# Nanobody variants against a Yersiniaceae acyl carrier protein

A glutamate on a helix near the target's C-terminus sits in the middle of this site, with residues from two nanobody loops gathered around it. The target is an acyl carrier protein from Yersiniaceae. Each effect described here is judged from a modelled interface, so structures and outcomes alike are computed rather than measured.

Target sequence: MTIEHSHFCWLLDELTQIRSYAGQAQCIDRQSRLIIDLHLDSLEMLELVSSVEKYSQQPLEDRIWMEWYRVQDVLDYLVEASTVPEIVS

Starting nanobody: QWQLVESGGGLVQAGGSLRLSCTASGFTGRIVGMGWYRQTAGNEREWVAFIYPRLGPRYADSVKGRFTISRDNAKNTVYLQMNSLKPEDTAVYYCATIELGDGDEKKYWGQGTPVTVSS

Predicted complex (target, then binder):
């Protein structure tokens, strides 16, 4: 299992939980569009941003997440953030 | 086939500036980030600064505010502008890339560029 796959599994679980009030099993993949395919509204997008910020332990600037279009964009961010070492290692 | 070509090191007095560059070629996988580590004799390599396509620049606390990393994507080159240099910045600076492969992230290292900061 790759590090990228581990981040993807976390992201799928998070997206599924954010959409849980929609009630149905979802087919979510890397190509899924956050707004068009997954129907995230403004509140759900902010929930995603908050969860990613906690998970990555990196501040998430508005200019970054406002560019997110597909699940892959979020995954790419998570992979990059995971390579930043803790300062007190 | 891959190559990391570093330049820009040397001897400088404390308070001075240097600019390092690193050009990557021959990488076929997805480069996650590029930047520098540094190493003094008898110690492990220390992460200094990296720049990432989405995350942007990130710095170790010891260099934050003094060093600036930037990228020229057309030339596949990253630059480290090192200002207000201190004797403790003396090290061999290694350009590094992180590539995402089939198994896991893989780091690639340049030959190293010596930087000496005299007091």
């Amino acid at each position: 299992m790759t590090i990228e796959h581990s981040h993807f599994c976390w992201l799928l679980d998070e997206l599924t939980q954010i959409r849980s009030y929609a009630g149905q099993a979802q087919c979510i993949d890397r190509q899924s569009r956050l707004i068009i395919d997954l129907h995230l509204d403004s509140l759900e997008m902010l929930e995603l941003v908050s969860s990613v910020e906690k998970y990555s332990q990196q501040p998430l600037e508005d200019r970054i997440w406002m560019e997110w279009y597909r699940v892959q964009d979020v995954l790419d961010y998570l992979v990059e953030a995971s390579t930043v070492p803790e300062i007190v290692s | 086939q891959w190559q990391l070509v570093e330049s820009g090191g040397g001897l400088v007095q404390a308070g001075g500036s240097l600019r390092l560059s690193c050009t990557a070629s021959g990488f076929t996988g997805r480069i996650v980030g590029m930047g520098w580590y540094r190493q003094t004799a008898g110690n492990e390599r220390e992460w200094v600064a990296f720049i990432y396509p989405r995350l942007g620049p990130r710095y170790a606390d010891s260099v934050k505010g003094r060093f600036t990393i930037s990228r020229d994507n057309a030339k596949n080159t990253v630059y480290l502008q090192m200002n207000s240099l201190k004797p403790e910045d003396t090290a061999v600076y290694y350009c590094a890339t992180i590539e995402l492969g089939d198994g896991d992230e893989k780091k690639y290292w340049g030959q190293g560029t010596p930087v000496t900061v005299s007091s």

Numbering is sequential along each chain and follows no antibody scheme. The central glutamate is target E80, touched by binder V32 in CDR1 and by Y52, P53, R54 and L55 in CDR2. Nearby, binder R30 and R54 pair with target acids among E4, D73 and D76. CDR3 reaches target I3, E4 and T83, while framework W47 lies against the target's tail at V84 and P85.

1. R54K, in CDR2, leaves predicted affinity about where it was and is not kept. The arginine forms salt bridges with target D73 and D76. Lysine retains the D73 bridge and the backbone hydrogen bond to E80, and adds packing on target Y77. New framework contacts with the target's tail may help offset the missing bridge.

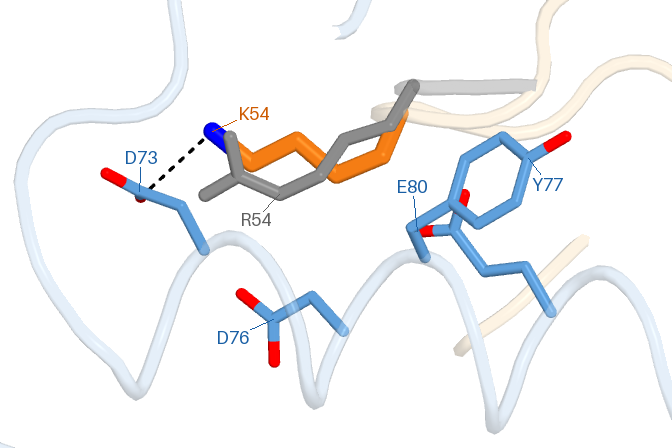
R54K beside target D73, D76, Y77 and E80, with the old side chain gray, the new one orange and target residues blue. Here and below, any dashes link polar atoms that lie close in one sampled model; the text follows the consensus of the predictions, so the two can differ.

2. With R54H, predicted affinity falls. Histidine still lies against target D76 and E80 and hydrogen bonds to E80, but both salt bridges disappear. A short, mostly neutral ring probably serves this acidic patch less well than a long, positive arginine or lysine.

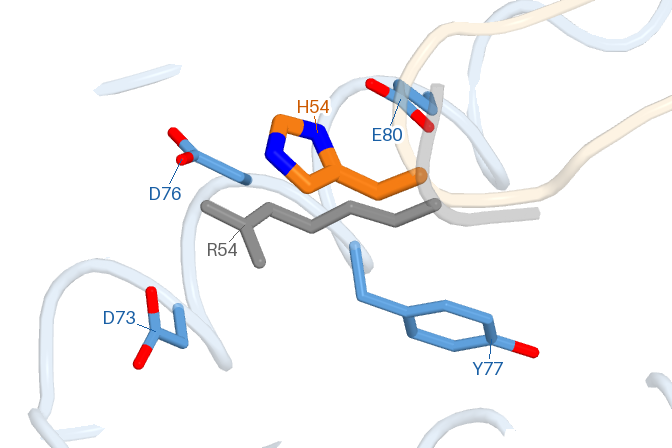
R54H with target D73, D76, Y77 and E80.

3. R54Y/L100R is predicted to destabilize the complex severely. It removes the charge facing target D73 and D76 and replaces the CDR3 leucine resting on target E4. The mutant cannot be placed reliably, so its contacts are unknown, and either mutation could be responsible.

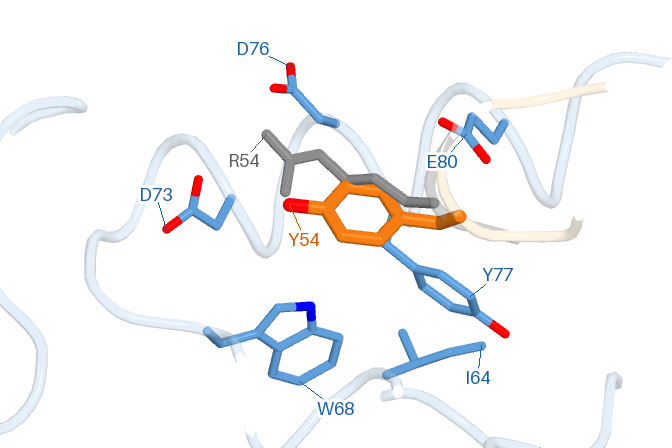
R54Y among target I64, W68, D73, D76, Y77 and E80.

4. Predicted affinity falls with R58S, in CDR2. The arginine hydrogen bonds to target Q58 and leans on V84. Serine is presumably too short to do the same, although there is no trustworthy model of the mutant complex to confirm this.

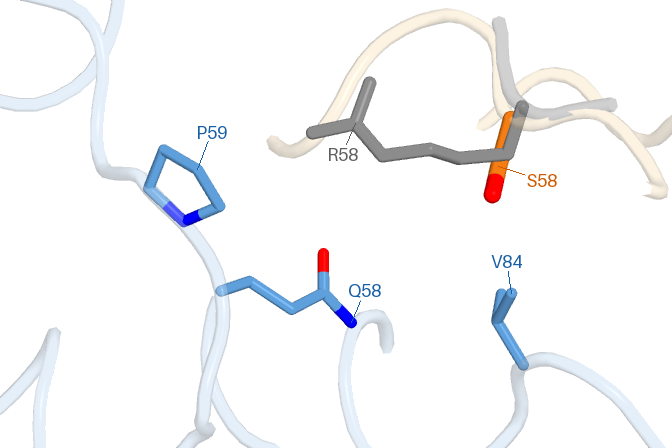
R58S near target Q58, P59 and V84.

5. E105L, in CDR3, is predicted to stabilize the complex and gives the best design so far. The glutamate only grazes target I3, V79, S82 and T83, whereas leucine packs against I3. Binder G103 also gains main-chain hydrogen bonds with target I3 and E4. A hydrocarbon side chain likely suits this partly nonpolar patch better than a carboxylate, letting the loop settle.

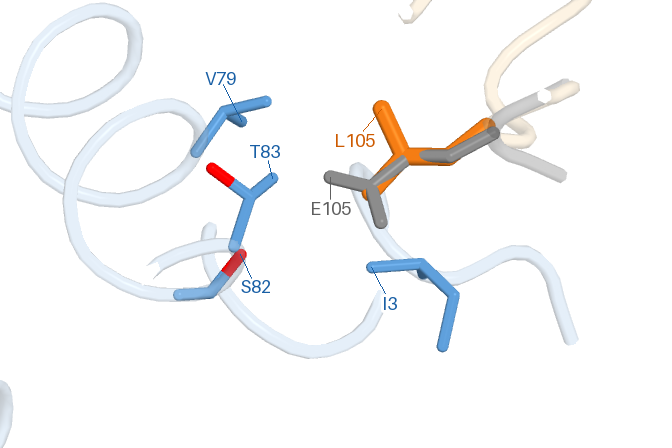
E105L with target I3, V79, S82 and T83.

6. Predicted affinity rises when P53H is added, and it is carried forward with E105L. Both proline and histidine merely brush target E80, so direct contact does not explain the gain. Removing the proline may let CDR2 adjust. Elsewhere, binder R30 picks up a salt bridge to target E4 and binder V32 shifts from target V79 to T83, while some hydrogen bonds are lost.

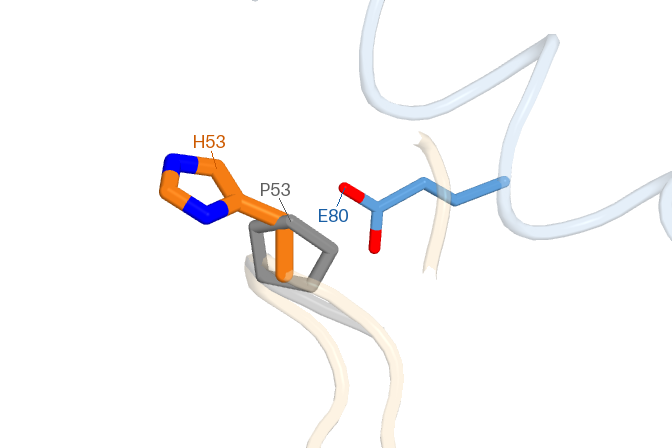
P53H next to target E80.

7. Y52K makes predicted affinity fall sharply. This CDR2 tyrosine lies against target E80 and P85 and hydrogen bonds to the T83 backbone. Lysine still touches E80 and bonds to the backbone there and at T83, but it loses P85, as does binder Y37. Aromatic rings pack well on proline, and hydrogen bonds seem a poor substitute here.

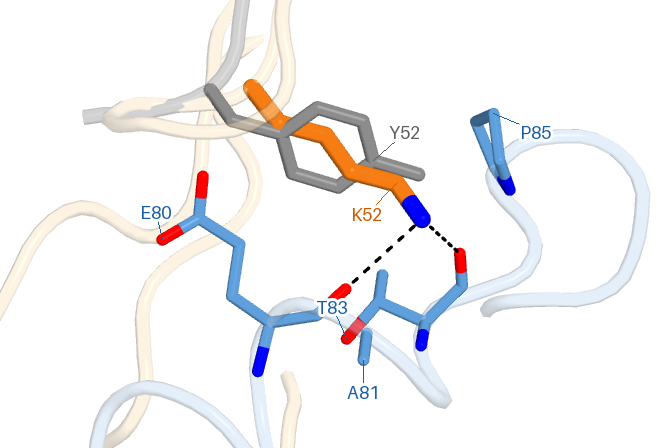
Y52K with target E80, A81, T83 and P85.

8. V32Y/D104E is predicted to destabilize the complex markedly. In CDR1, the larger tyrosine keeps target E80 but trades T83 for D76 and V79. In CDR3, the longer glutamate loses the aspartate's hydrogen bond to the target I3 backbone and most of its contact with T2. The cost cannot be assigned to either mutation alone.

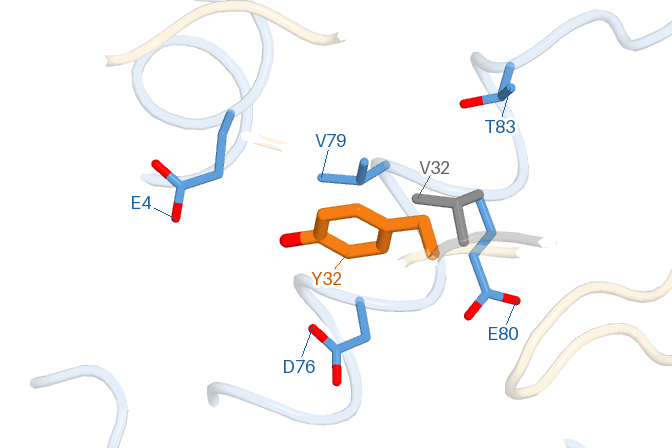
V32Y among target E4, D76, V79, E80 and T83.

9. For L100N/L105F, predicted affinity falls steeply. Locally both look reasonable: asparagine hydrogen bonds to target E4 and still touches V79, and phenylalanine spreads over target I3, V79 and T83. However, binder G103 loses its main-chain bonds to target I3 and E4. One or both mutations may push CDR3 out of register with the target's N-terminus.

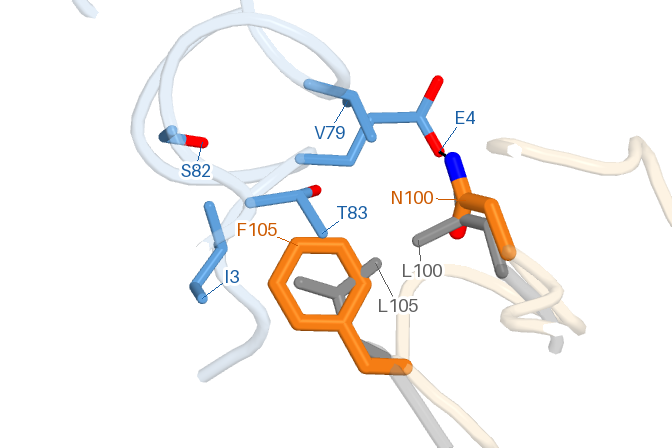
L100N and L105F with target I3, E4, V79, S82 and T83.

10. Y52H/K107W brings a large fall in predicted affinity. Histidine hydrogen bonds around target E80 and T83 but does not cover P85 as tyrosine does. In CDR3, K107 bonds to the backbone of target I87 and V88, whereas tryptophan finds no lasting contact. Both changes loosen the hold on the tail, so both may contribute.

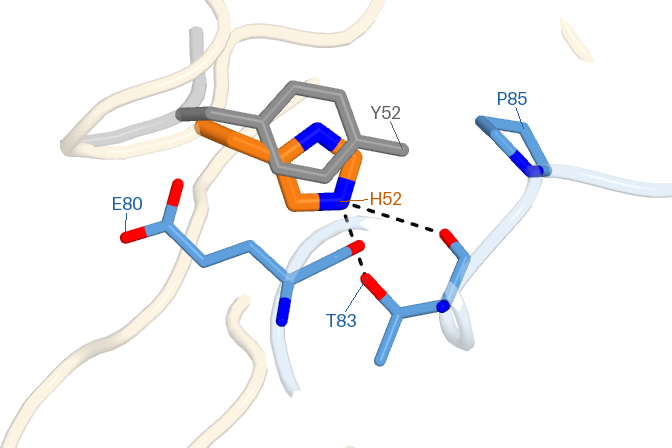
Y52H beside target E80, T83 and P85.

11. R54K/G101E is predicted to stabilize the complex, and both mutations join P53H/E105L in the best design so far. The contacts do not explain why. K54 stays on target E80 but lacks the arginine's bridges to D73 and D76, and CDR3 position 101 has no persistent target contact before or after. R54K alone was neutral, which hints at a role for G101E, but that was in a different background.

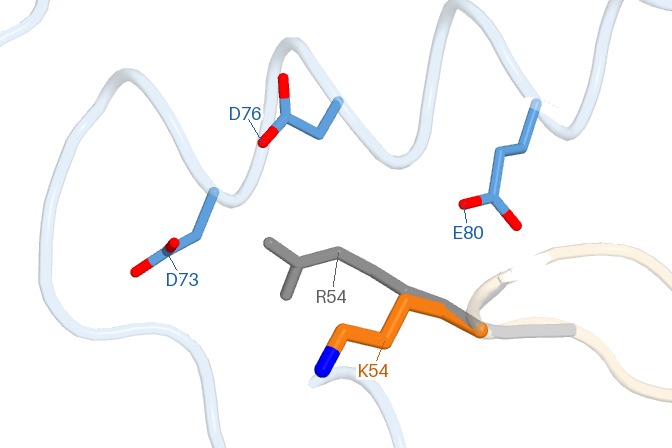
R54K with target D73, D76 and E80.

12. K107R makes little difference to predicted affinity, so lysine stays. Arginine keeps the hydrogen bond to the target I87 backbone and drops the one to V88. Either long, positive donor appears able to hold this stretch of tail.

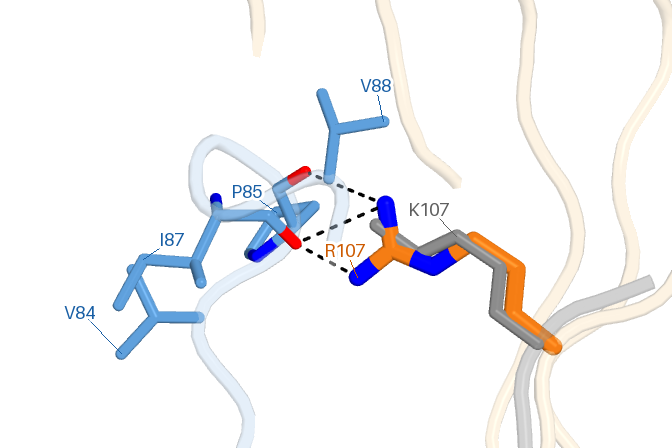
K107R along target V84, P85, I87 and V88.

13. G103F is predicted to destabilize the complex strongly. Phenylalanine contacts target T2 and the target's own R30, but the glycine's main-chain bonds to target I3 and E4 are gone. Binder D104, L100 and L105 also lose contacts, with target I3, V79 and T83 respectively. Accommodating the ring seems to displace much of CDR3.

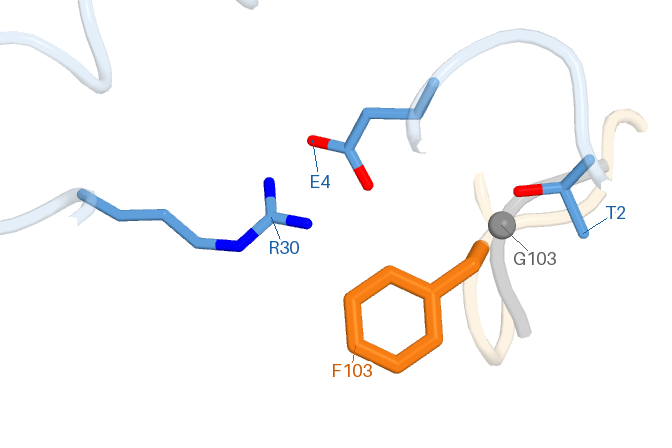
G103F near target T2, E4 and R30.

14. Predicted affinity falls with Y52R/I98V. Arginine stays against target E80 and reaches Q58, but gives up the tyrosine's P85 packing and T83 backbone bond. In CDR3, the shorter valine scarcely reaches target T83, on which isoleucine rests. Either loss could account for the result.

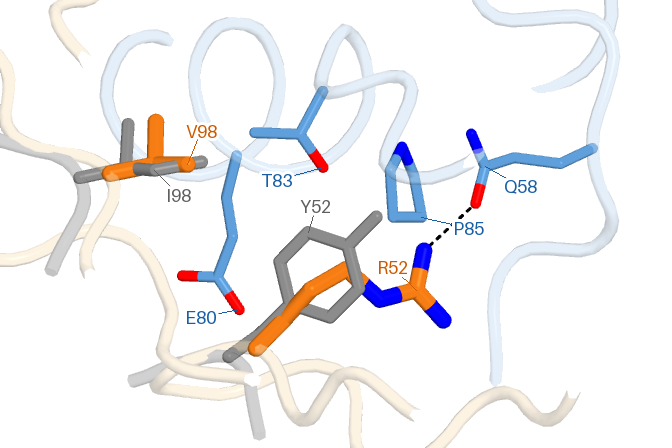
Y52R and I98V with target Q58, E80, T83 and P85.

15. R30H, in the binder's CDR1, leaves predicted affinity essentially unchanged and is not adopted. Arginine touches target Q72 and forms a salt bridge with D76, while histidine only skims D76. That bridge apparently adds little, as is common for ion pairs open to water.

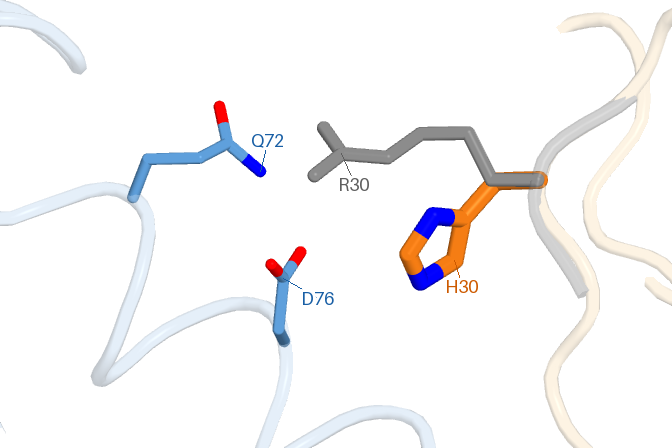
Binder R30H beside target Q72 and D76.

16. Predicted affinity holds steady with D104S, and aspartate is retained. Serine gives up the packing on target T2 and the hydrogen bond to the I3 backbone, making only glancing contact with each. The neighbouring main-chain bonds from binder G103 persist and may be enough to secure the loop.

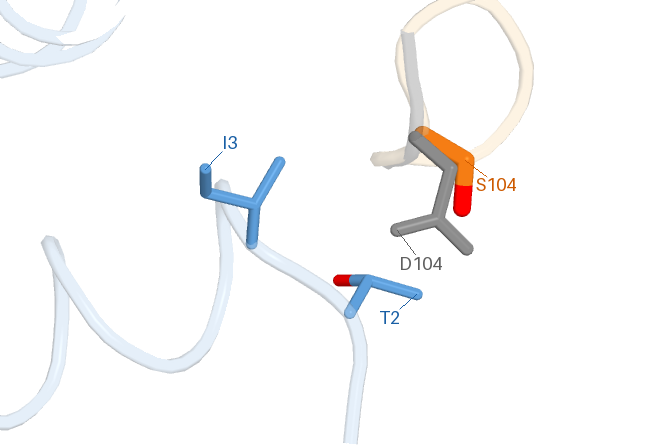
D104S with target T2 and I3.

17. R30K/L55D is predicted to destabilize the complex greatly, and no reliable binding arrangement emerges. Binder L55 normally nestles among target I64, Y77, E80 and A81, where aspartate would put a charge into largely nonpolar surroundings beside another acid. Since binder position 30 tolerates histidine, L55D is the likelier cause, though it is not tested alone.

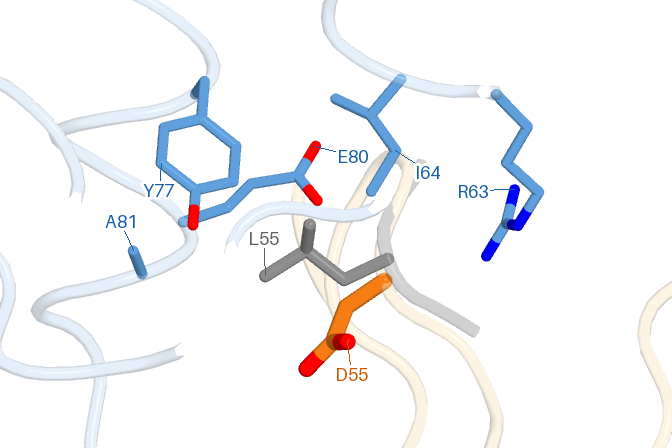
L55D laid onto the earlier design's pose, with target R63, I64, Y77, E80 and A81.

18. G103E has no clear effect on predicted affinity, so glycine remains. Glutamate preserves the main-chain bonds to target I3 and E4. It adds a hydrogen bond to target T2 and a salt bridge to target R30, perhaps offset by repulsion from target E4. Set beside G103F, this suggests that a side chain is acceptable here if the backbone pairing survives.

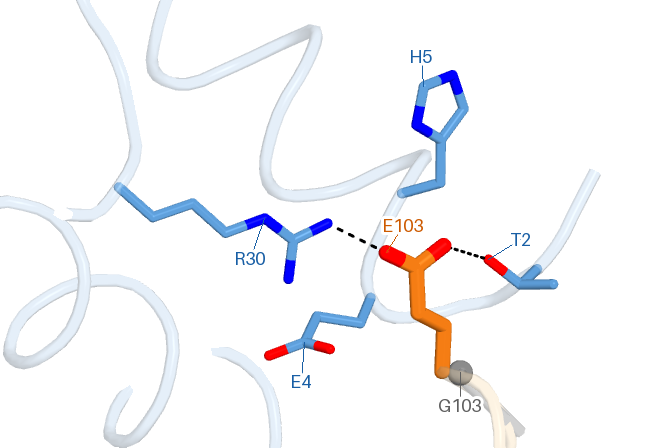
G103E among target T2, E4, H5 and R30.

19. With Y52N/L100K, predicted affinity falls a long way. The pair removes the ring covering target E80 and P85 and puts a charge where leucine rests on target E4 and V79. Lost nonpolar packing is a plausible reason, but the mutant's placement is too uncertain to read, and the two effects cannot be separated.

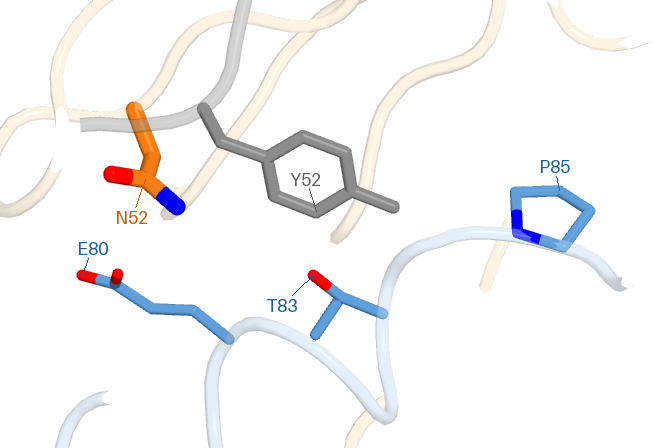
Y52N with target E80, T83 and P85.

The best design overall is P53H/R54K/G101E/E105L, with a confidently modelled interface and a predicted affinity far above that of the start.

Final nanobody: QWQLVESGGGLVQAGGSLRLSCTASGFTGRIVGMGWYRQTAGNEREWVAFIYHKLGPRYADSVKGRFTISRDNAKNTVYLQMNSLKPEDTAVYYCATIELEDGDLKKYWGQGTPVTVSS

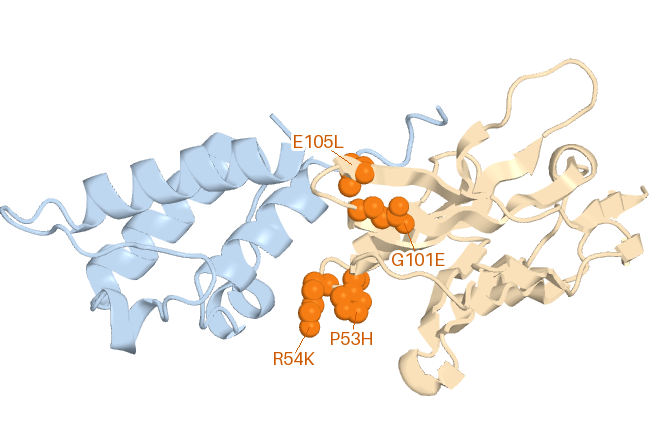
The whole final complex, with the target pale blue, the binder pale orange and side chains that differ from the start as orange spheres.

Against this target, the predictions favor nonpolar packing and hydrogen bonds to the target backbone. In CDR2, they favor tyrosine at 52, spanning target E80 and P85, and probably leucine at 55 against target I64, Y77 and A81. Histidine does better than proline at 53, and lysine or arginine suits 54. Arginine is preferred to serine at 58, where it finally pairs with target E86.

In CDR3, they favor leucine at 105 against target I3 and T83, and a residue at 103, glycine or glutamate, that preserves main-chain pairing with target I3 and E4. Lysine or arginine at 107 holds the target's tail alongside binder Y37, W47, F50 and W109. Binder V32, I98 and L100 look worth keeping, as does E101, though the evidence comes only from double mutants. Binder positions 30 and 104 are more forgiving. The changes to avoid are replacing the tyrosine at 52, removing the positive charge at 54, adding a bulky ring at 103 and, less certainly, putting polar or charged side chains at 55 or 100.